# Designing a nanobody against Hfq

The target is the RNA-binding protein Hfq from Pseudomonadota.

Target sequence: MSNDKKQNLQDVFLNTVRKNKTALTIFLVNGVKLQGVVTWFDNFCVLLKREGQIQLVYKHAISTIMPSQPVQLFDKDEGEDESAD

Starting nanobody, numbered sequentially along its chain: QVQLQESGGGLVQAGGSLRLSCAASGSILSIYPVGWYRQAPGKEREFVAGINQDDGTDYADSVKGRFTISRDNAKNTVYLQMNSLKPEDTAVYYCAVLLGILLGGAKFREEYFPYWGQGTQVTVSS

Modelled complex:
Amino acid sequence: MSNDKKQNLQDVFLNTVRKNKTALTIFLVNGVKLQGVVTWFDNFCVLLKREGQIQLVYKHAISTIMPSQPVQLFDKDEGEDESAD
Amino acid sequence: QVQLQESGGGLVQAGGSLRLSCAASGSILSIYPVGWYRQAPGKEREFVAGINQDDGTDYADSVKGRFTISRDNAKNTVYLQMNSLKPEDTAVYYCAVLLGILLGGAKFREEYFPYWGQGTQVTVSS
């Protein structure tokens, strides 16, 4: 069975941290670390906001995107396990 | 709360095999990047093998062809199959997880992985 979660994880992750305004550390391929909140993204880049400044970061320049705290990517566990029935 | 637990270590003769397991609560090991690292006494911790969120793998040169990393999404478990073990493979082995994104072509650098297990000892006797 194909694992569609793996194919979509980047978009689900980026959308979640954008909506939640989760603080991120982004490691670039050249060793630079960036910190901020993602305000927008597409297939090629992300916009990272820190202290009122917005910078565009191309995904090909990124090694890792690390949240400051674990994020919940799928709400099914909270909403699905409803005992009210 | 992220808790990782390694298992499967032990004492084995050179040429033997072991399979290490890394388990976690929740489904994190089925979808996130996972790395195996090892540290021998008096040595710096070094990368062994990694598996990305898209199941791409990478290996240290010293273990290529002998070790295989894999995951079982149904069991939320990552494995390290270690064949043709040598005394220089003796170390404490750690699994680590990035609850984030490791983009294509990126190396499994230790600093990218914030969550680590306690380690499991592998001892290879000559």

All structures and outcomes here are computed predictions, and none has been checked by experiment.

## CDR3 against the target's strands

Which should bind more tightly, the L103T/Y112F mutant or the baseline (the best design so far, here the starting nanobody)?

Prediction: The baseline. Binder T103 adds hydrogen bonds to the backbone of target I62 and S63 but gives up leucine's contact with I65, which binder I101 picks up. Binder F112 loses touch with target S63. Either edit could be responsible.

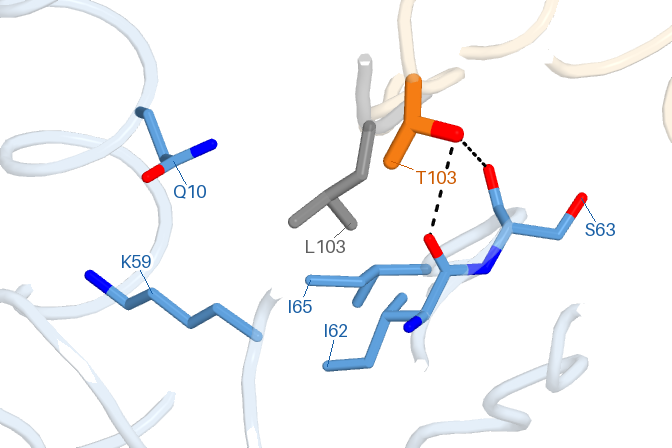
L103T near target I62, S63 and I65, with the old side chain gray, the new one orange and target residues blue. These views use one predicted model apiece and draw its polar contacts as dashes; only those that persist from model to model count as bonds in the text.

Does Y112V help or hurt binding?

Prediction: It hurts. Valine still rests on target F27 and T64 but no longer reaches S63. A short, nonpolar side chain seems a poor match for this partly polar patch.

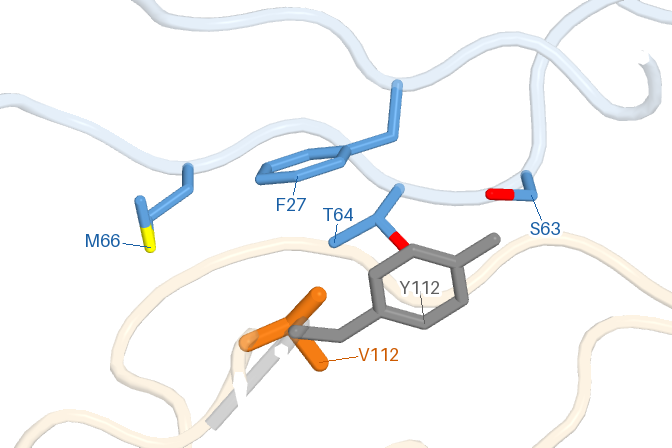
Y112V beside target F27, S63 and T64.

Is the E111S mutant better than the baseline, worse or the same?

Prediction: Worse. Binder E111 lies against the ring of target F27, while serine only grazes it, so the loss of reach probably matters.

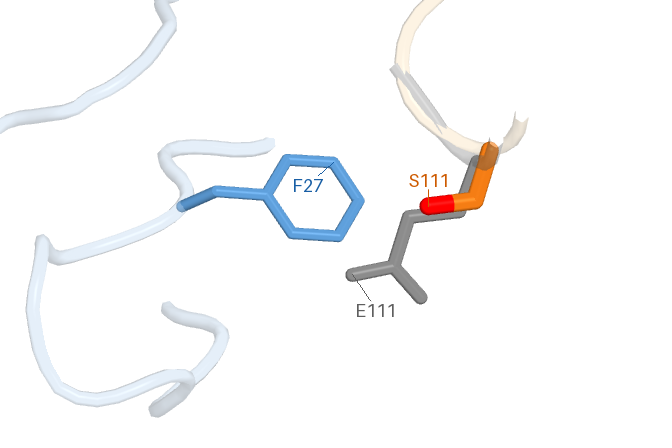
E111S beside target F27.

After Y112F alone, does the binder attach better than before?

Prediction: No, less well. The ring stays on target F27 and T64, but the S63 contact goes with the hydroxyl. This suggests that a polar tip is useful here.

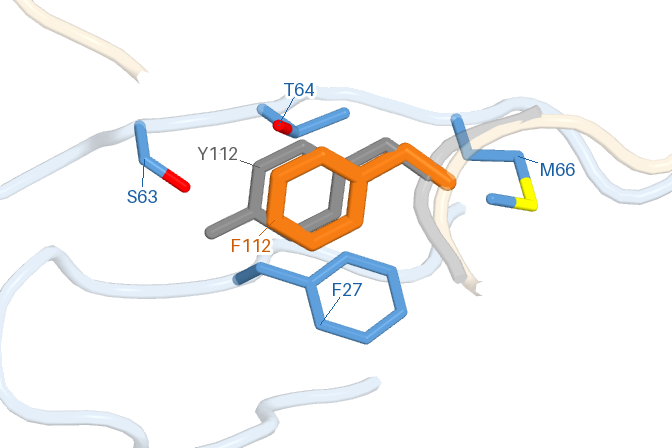
Y112F with target F27, S63 and T64.

What would you anticipate from Y112E?

Prediction: An improvement, and this mutant becomes the baseline. Glutamate stays against target F27 and T64 and hydrogen-bonds to S63 and T64, whose hydroxyls are plausibly good partners for a carboxylate.

The rest of CDR3 adjusts too. Binder I101 trades target L9 for L14 and I65, and binder K107 meets target V29. Binder L103 and A106 stop packing against target S63.

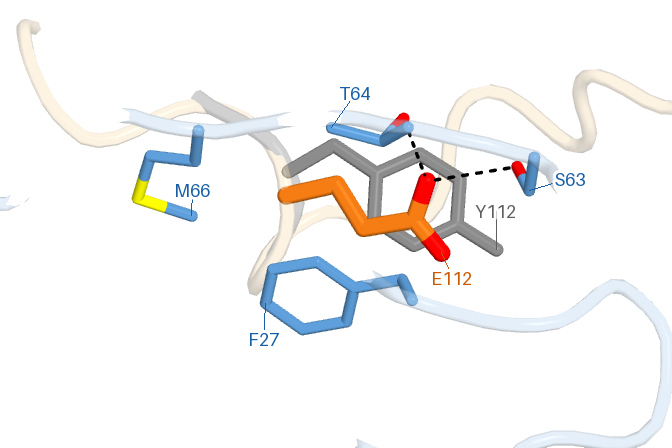
Y112E among target F27, S63, T64 and M66.

## CDR2 and the span of CDR3

Which is the tighter binder, the D58K mutant or the baseline?

Prediction: The mutant, so D58K is carried forward. Neither aspartate nor lysine at this CDR2 position makes lasting contact with the target, and the contacts do not explain the gain.

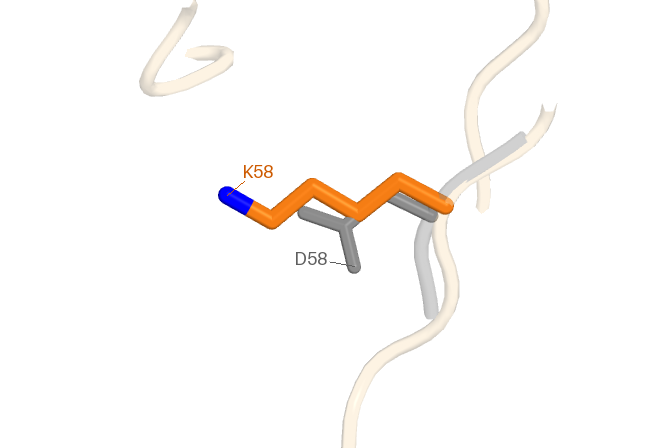
D58K, with no target residue close enough to draw.

Does G104N/E112Y hurt or help?

Prediction: It hurts greatly. Binder N104 makes new hydrogen bonds to the backbone of target K59, H60 and I62, but restoring tyrosine at 112 removes those to S63 and T64. Binder A106 regains target S63, while binder L103 loses target K59 and I65, and binder I101 also loses I65. The reversal at 112 probably contributes, though the share due to G104N is unknown.

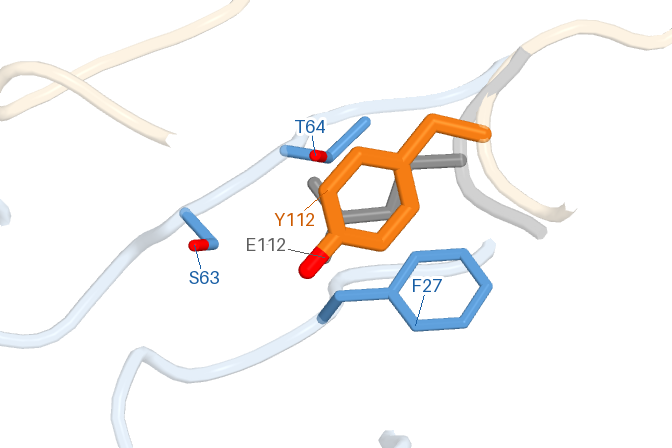
E112Y beside target F27, S63 and T64.

Does L103I leave binding better, worse or the same?

Prediction: Worse. Isoleucine keeps leucine's contacts with target K59, I62 and I65 and the backbone hydrogen bond to S63, and even adds Q10. The contacts give no reason for the decline, although branching next to the backbone may fit poorly here.

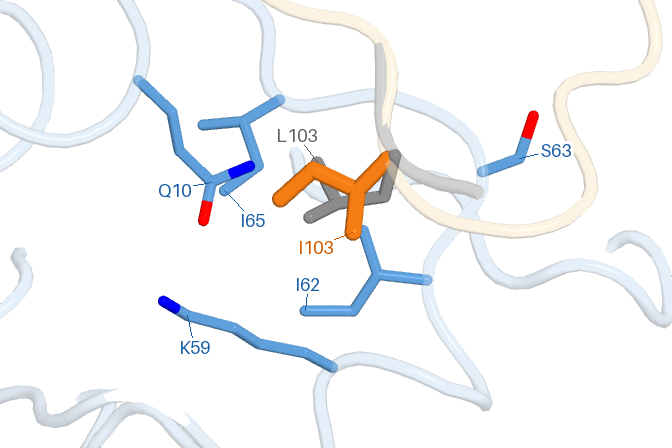
L103I among target Q10, K59, I62, S63 and I65.

Does the binder hold the target better after G100Y?

Prediction: No, far less well, and the mutant has no reliable pose. Binder G100 sits just within reach of target F13, I65 and P67. A large ring may lack room there, or CDR3 may need glycine's backbone freedom.

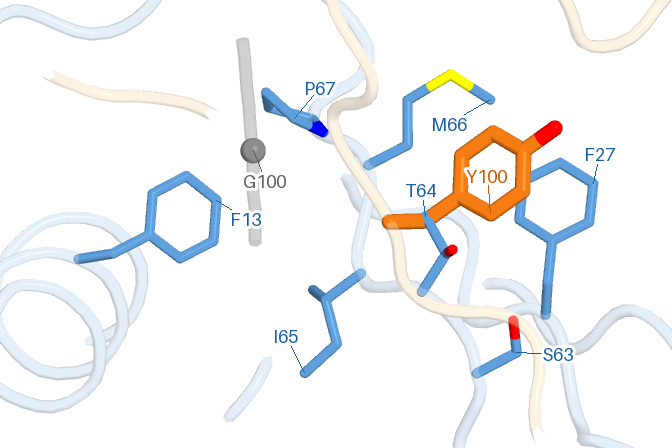
G100Y laid onto the baseline's pose, near target F13, I65 and P67.

If you tried E111A/Y115V, what would you expect?

Prediction: A decline. In this baseline, binder E111 both leans on target F27 and forms a salt bridge with K33. Alanine loses the bridge and only brushes F27 and M66. Binder V115 also drops tyrosine's faint contact with target P70. The loss at 111 agrees with E111S, but the paired edits cannot be separated.

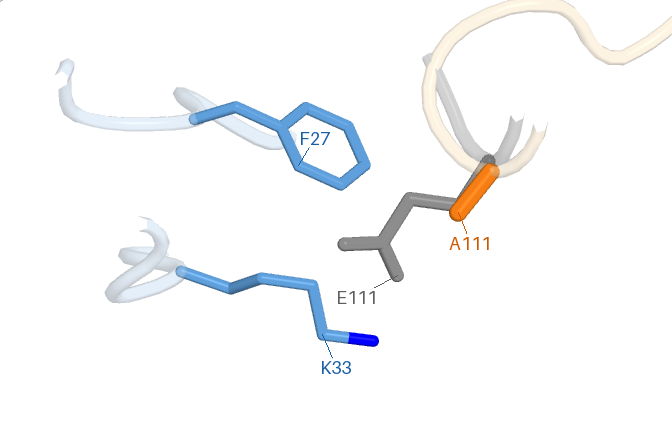
E111A beside target F27 and K33.

## CDR2 and the middle of CDR3

Between the N52S/L102A mutant and the baseline, which binds more tightly?

Prediction: The mutant, and both edits join the baseline. Binder position 52 in CDR2 has no stable target contact before or after. At 102, leucine's packing against target T64 gives way to alanine's light touch on S63 and T64. Binder I31 in CDR1 gains target L9, and binder A106 regains target S63. A smaller side chain may let CDR3 settle, but neither edit can be credited alone.

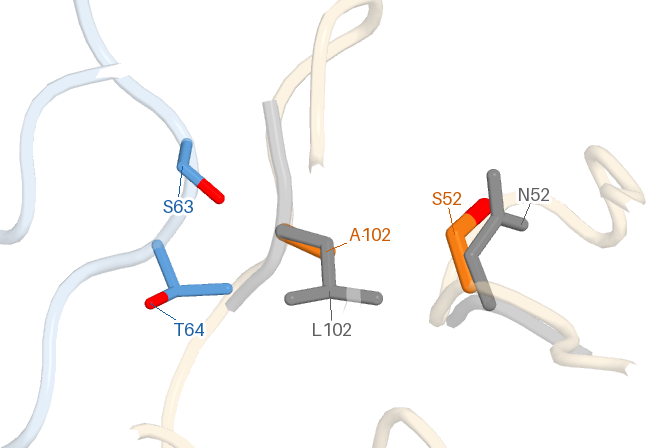
N52S/L102A, with target S63 and T64.

Is I101T/G105K a help or a hindrance to binding?

Prediction: A severe hindrance, with no dependable placement on the target. Binder I101 nestles among target Q10, F13, L14 and I65 and pairs its backbone with that of I65. Threonine is smaller and more polar, probably a poor fit for this largely hydrophobic site. Lysine also adds bulk and charge where binder G105 skims target V29 and I62, so either edit may be at fault.

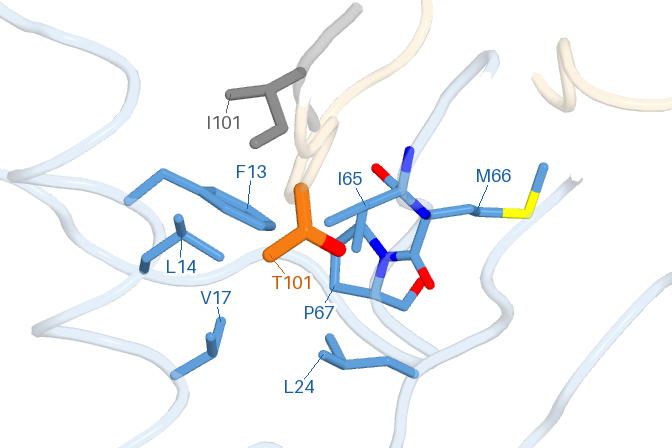
I101T laid onto the baseline's pose, near target F13, L14 and I65.

Is L103F/R109Q better than the baseline, worse or the same?

Prediction: About the same, so the baseline stays. Binder F103 keeps leucine's contacts with target K59, I62 and the S63 backbone, and adds Q10 and I65. Binder Q109 loses arginine's hydrogen bonds to the backbone of target L28 and V29. A gain may offset a loss, or both edits may matter little.

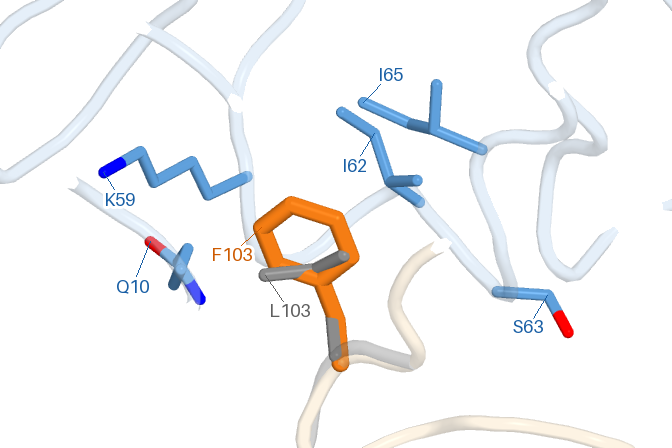
L103F among target Q10, K59, I62, S63 and I65.

Does A102G make the binder attach better?

Prediction: No, less well. Glycine, like alanine, makes only glancing contact with target S63 and T64, but binder A106 now loses target S63. Removing the methyl group may leave the loop too flexible.

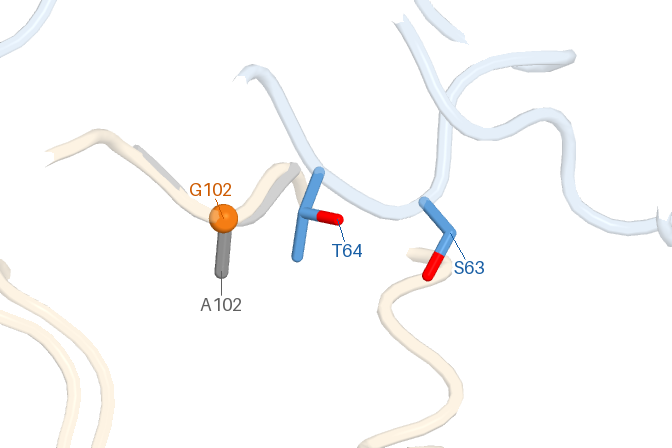
A102G beside target S63 and T64.

What would you expect from G100Y on the present baseline?

Prediction: A steep decline, again without a trustworthy pose. Binder G100 still lies close to target F13, I65 and P67, and N52S/L102A has apparently done nothing to accommodate a tyrosine there.

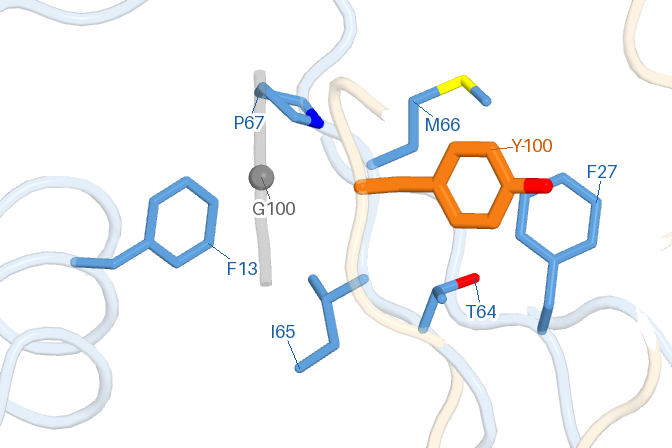
G100Y laid onto the baseline's pose, near target F13, I65, M66 and P67.

## CDR3 around target S63, T64 and I65

Which has the stronger binding, the E112Q mutant or the baseline?

Prediction: The baseline. Glutamine keeps the packing against target F27 and T64 and the hydrogen bonds to S63 and T64, so those alone cannot account for glutamate's advantage. Binder R109 loses its hydrogen bond to the backbone of target L28. The negative charge may strengthen the bonds at 112 or help position that arginine.

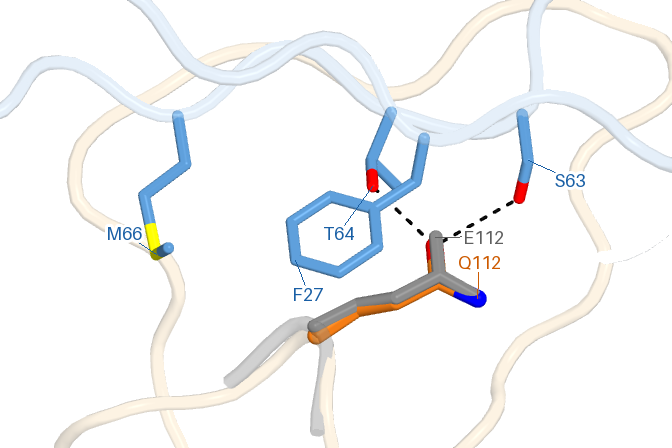
E112Q among target F27, S63, T64 and M66.

Does A106T help binding or hurt it?

Prediction: Neither, and the edit is not kept. Threonine preserves alanine's contact with target S63 and adds a hydrogen bond to it. That bond may only repay the cost of drawing a hydroxyl out of water.

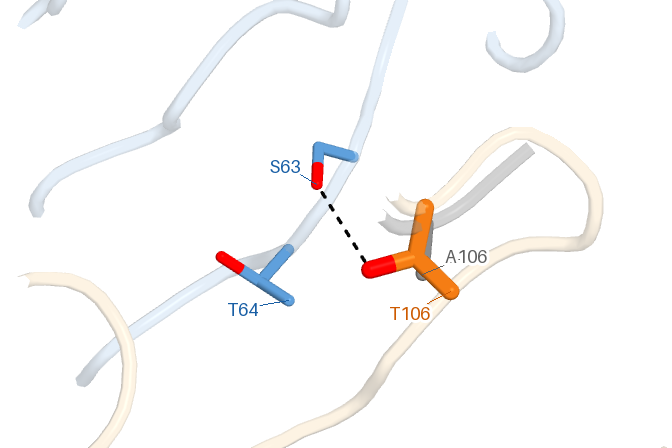
A106T beside target S63 and T64.

Would you rate A102S/L103D better than the baseline, worse or the same?

Prediction: Far worse, and its position on the target is uncertain. Binder L103 lies against target K59 and I62 while its backbone pairs with S63. Aspartate puts a charge in place of that nonpolar surface, a likely cost. Serine also adds polarity at binder 102, beside target S63 and T64, and its part is unresolved.

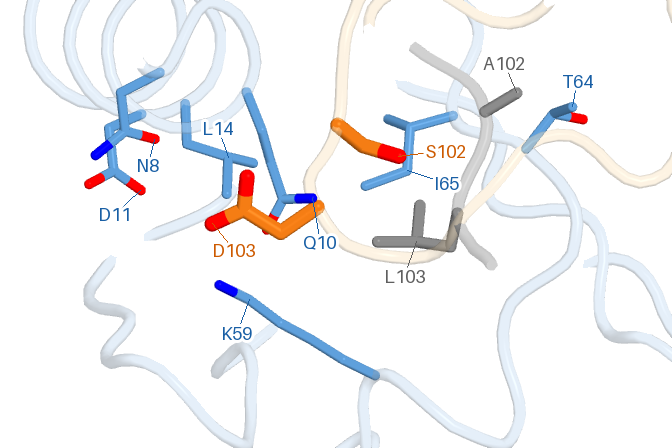
A102S/L103D laid onto the baseline's pose, near target Q10, D11, K59, T64 and I65.

Is attachment any better after I101G/A102K?

Prediction: No, it is much poorer, and no convincing pose emerges. Glycine removes the binder side chain that sits among target Q10, F13, L14 and I65, while lysine puts a long, charged chain near target S63 and T64. Lost hydrophobic packing and crowding are both plausible causes.

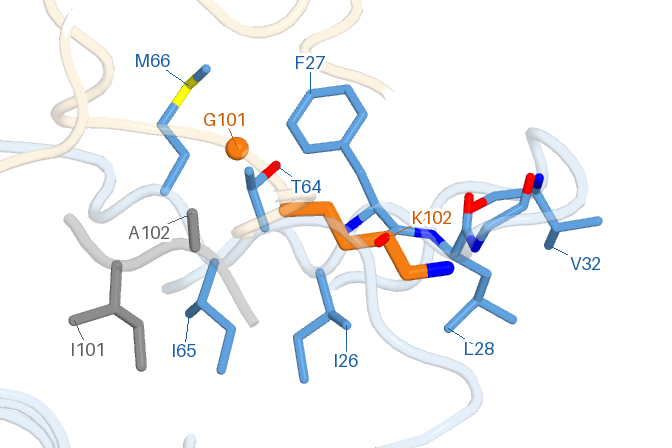
I101G/A102K laid onto the baseline's pose, near target F27, T64, I65 and M66.

## The whole interface

The best design carries N52S/D58K/L102A/Y112E. It is predicted to bind far better than the starting nanobody, and its interface is modelled with confidence.

Final sequence: QVQLQESGGGLVQAGGSLRLSCAASGSILSIYPVGWYRQAPGKEREFVAGISQDDGTKYADSVKGRFTISRDNAKNTVYLQMNSLKPEDTAVYYCAVLLGIALGGAKFREEEFPYWGQGTQVTVSS

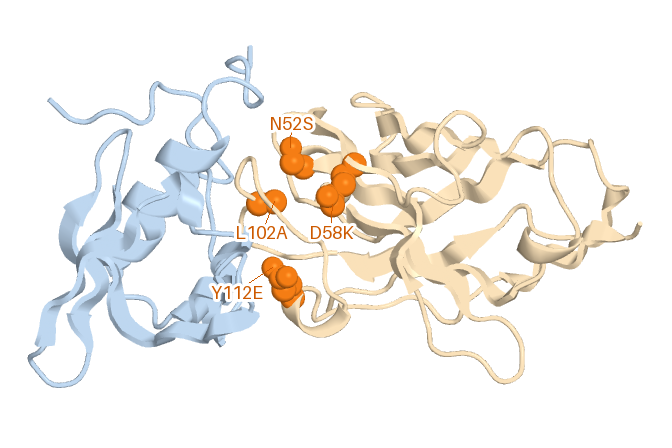
The final complex, with the target pale blue, the binder pale orange and side chains that differ from the start as orange spheres.

The predictions favor a CDR3 that pairs with the target's strand, through backbone hydrogen bonds from binder I101 to target I65 and from binder L103 to target S63. Both binder positions appear to want sizeable hydrophobic side chains. Isoleucine suits 101, against target F13 and L14. At 103, leucine beats isoleucine, and phenylalanine is tolerated alongside R109Q. Between them, alanine at 102 beats glycine, and it replaced leucine in a favorable pair of edits.

Around target F27, the predictions favor two binder glutamates. E111 forms a salt bridge with target K33, and E112 hydrogen-bonds to target S63 and T64, outperforming tyrosine and glutamine. Lysine at binder 58 is also favored, for reasons the contacts leave open. The unedited binder residues I31, Y32, Q53, L98, L99 and P114 supply further packing, whose importance these mutants do not test.

The predictions argue against tyrosine at binder 100, short side chains at 111 and nonpolar ones at 112. Small or polar replacements at 101 and 103 also look risky, though they appear only in paired edits. Extra contacts or hydrogen bonds do not by themselves ensure better predicted binding.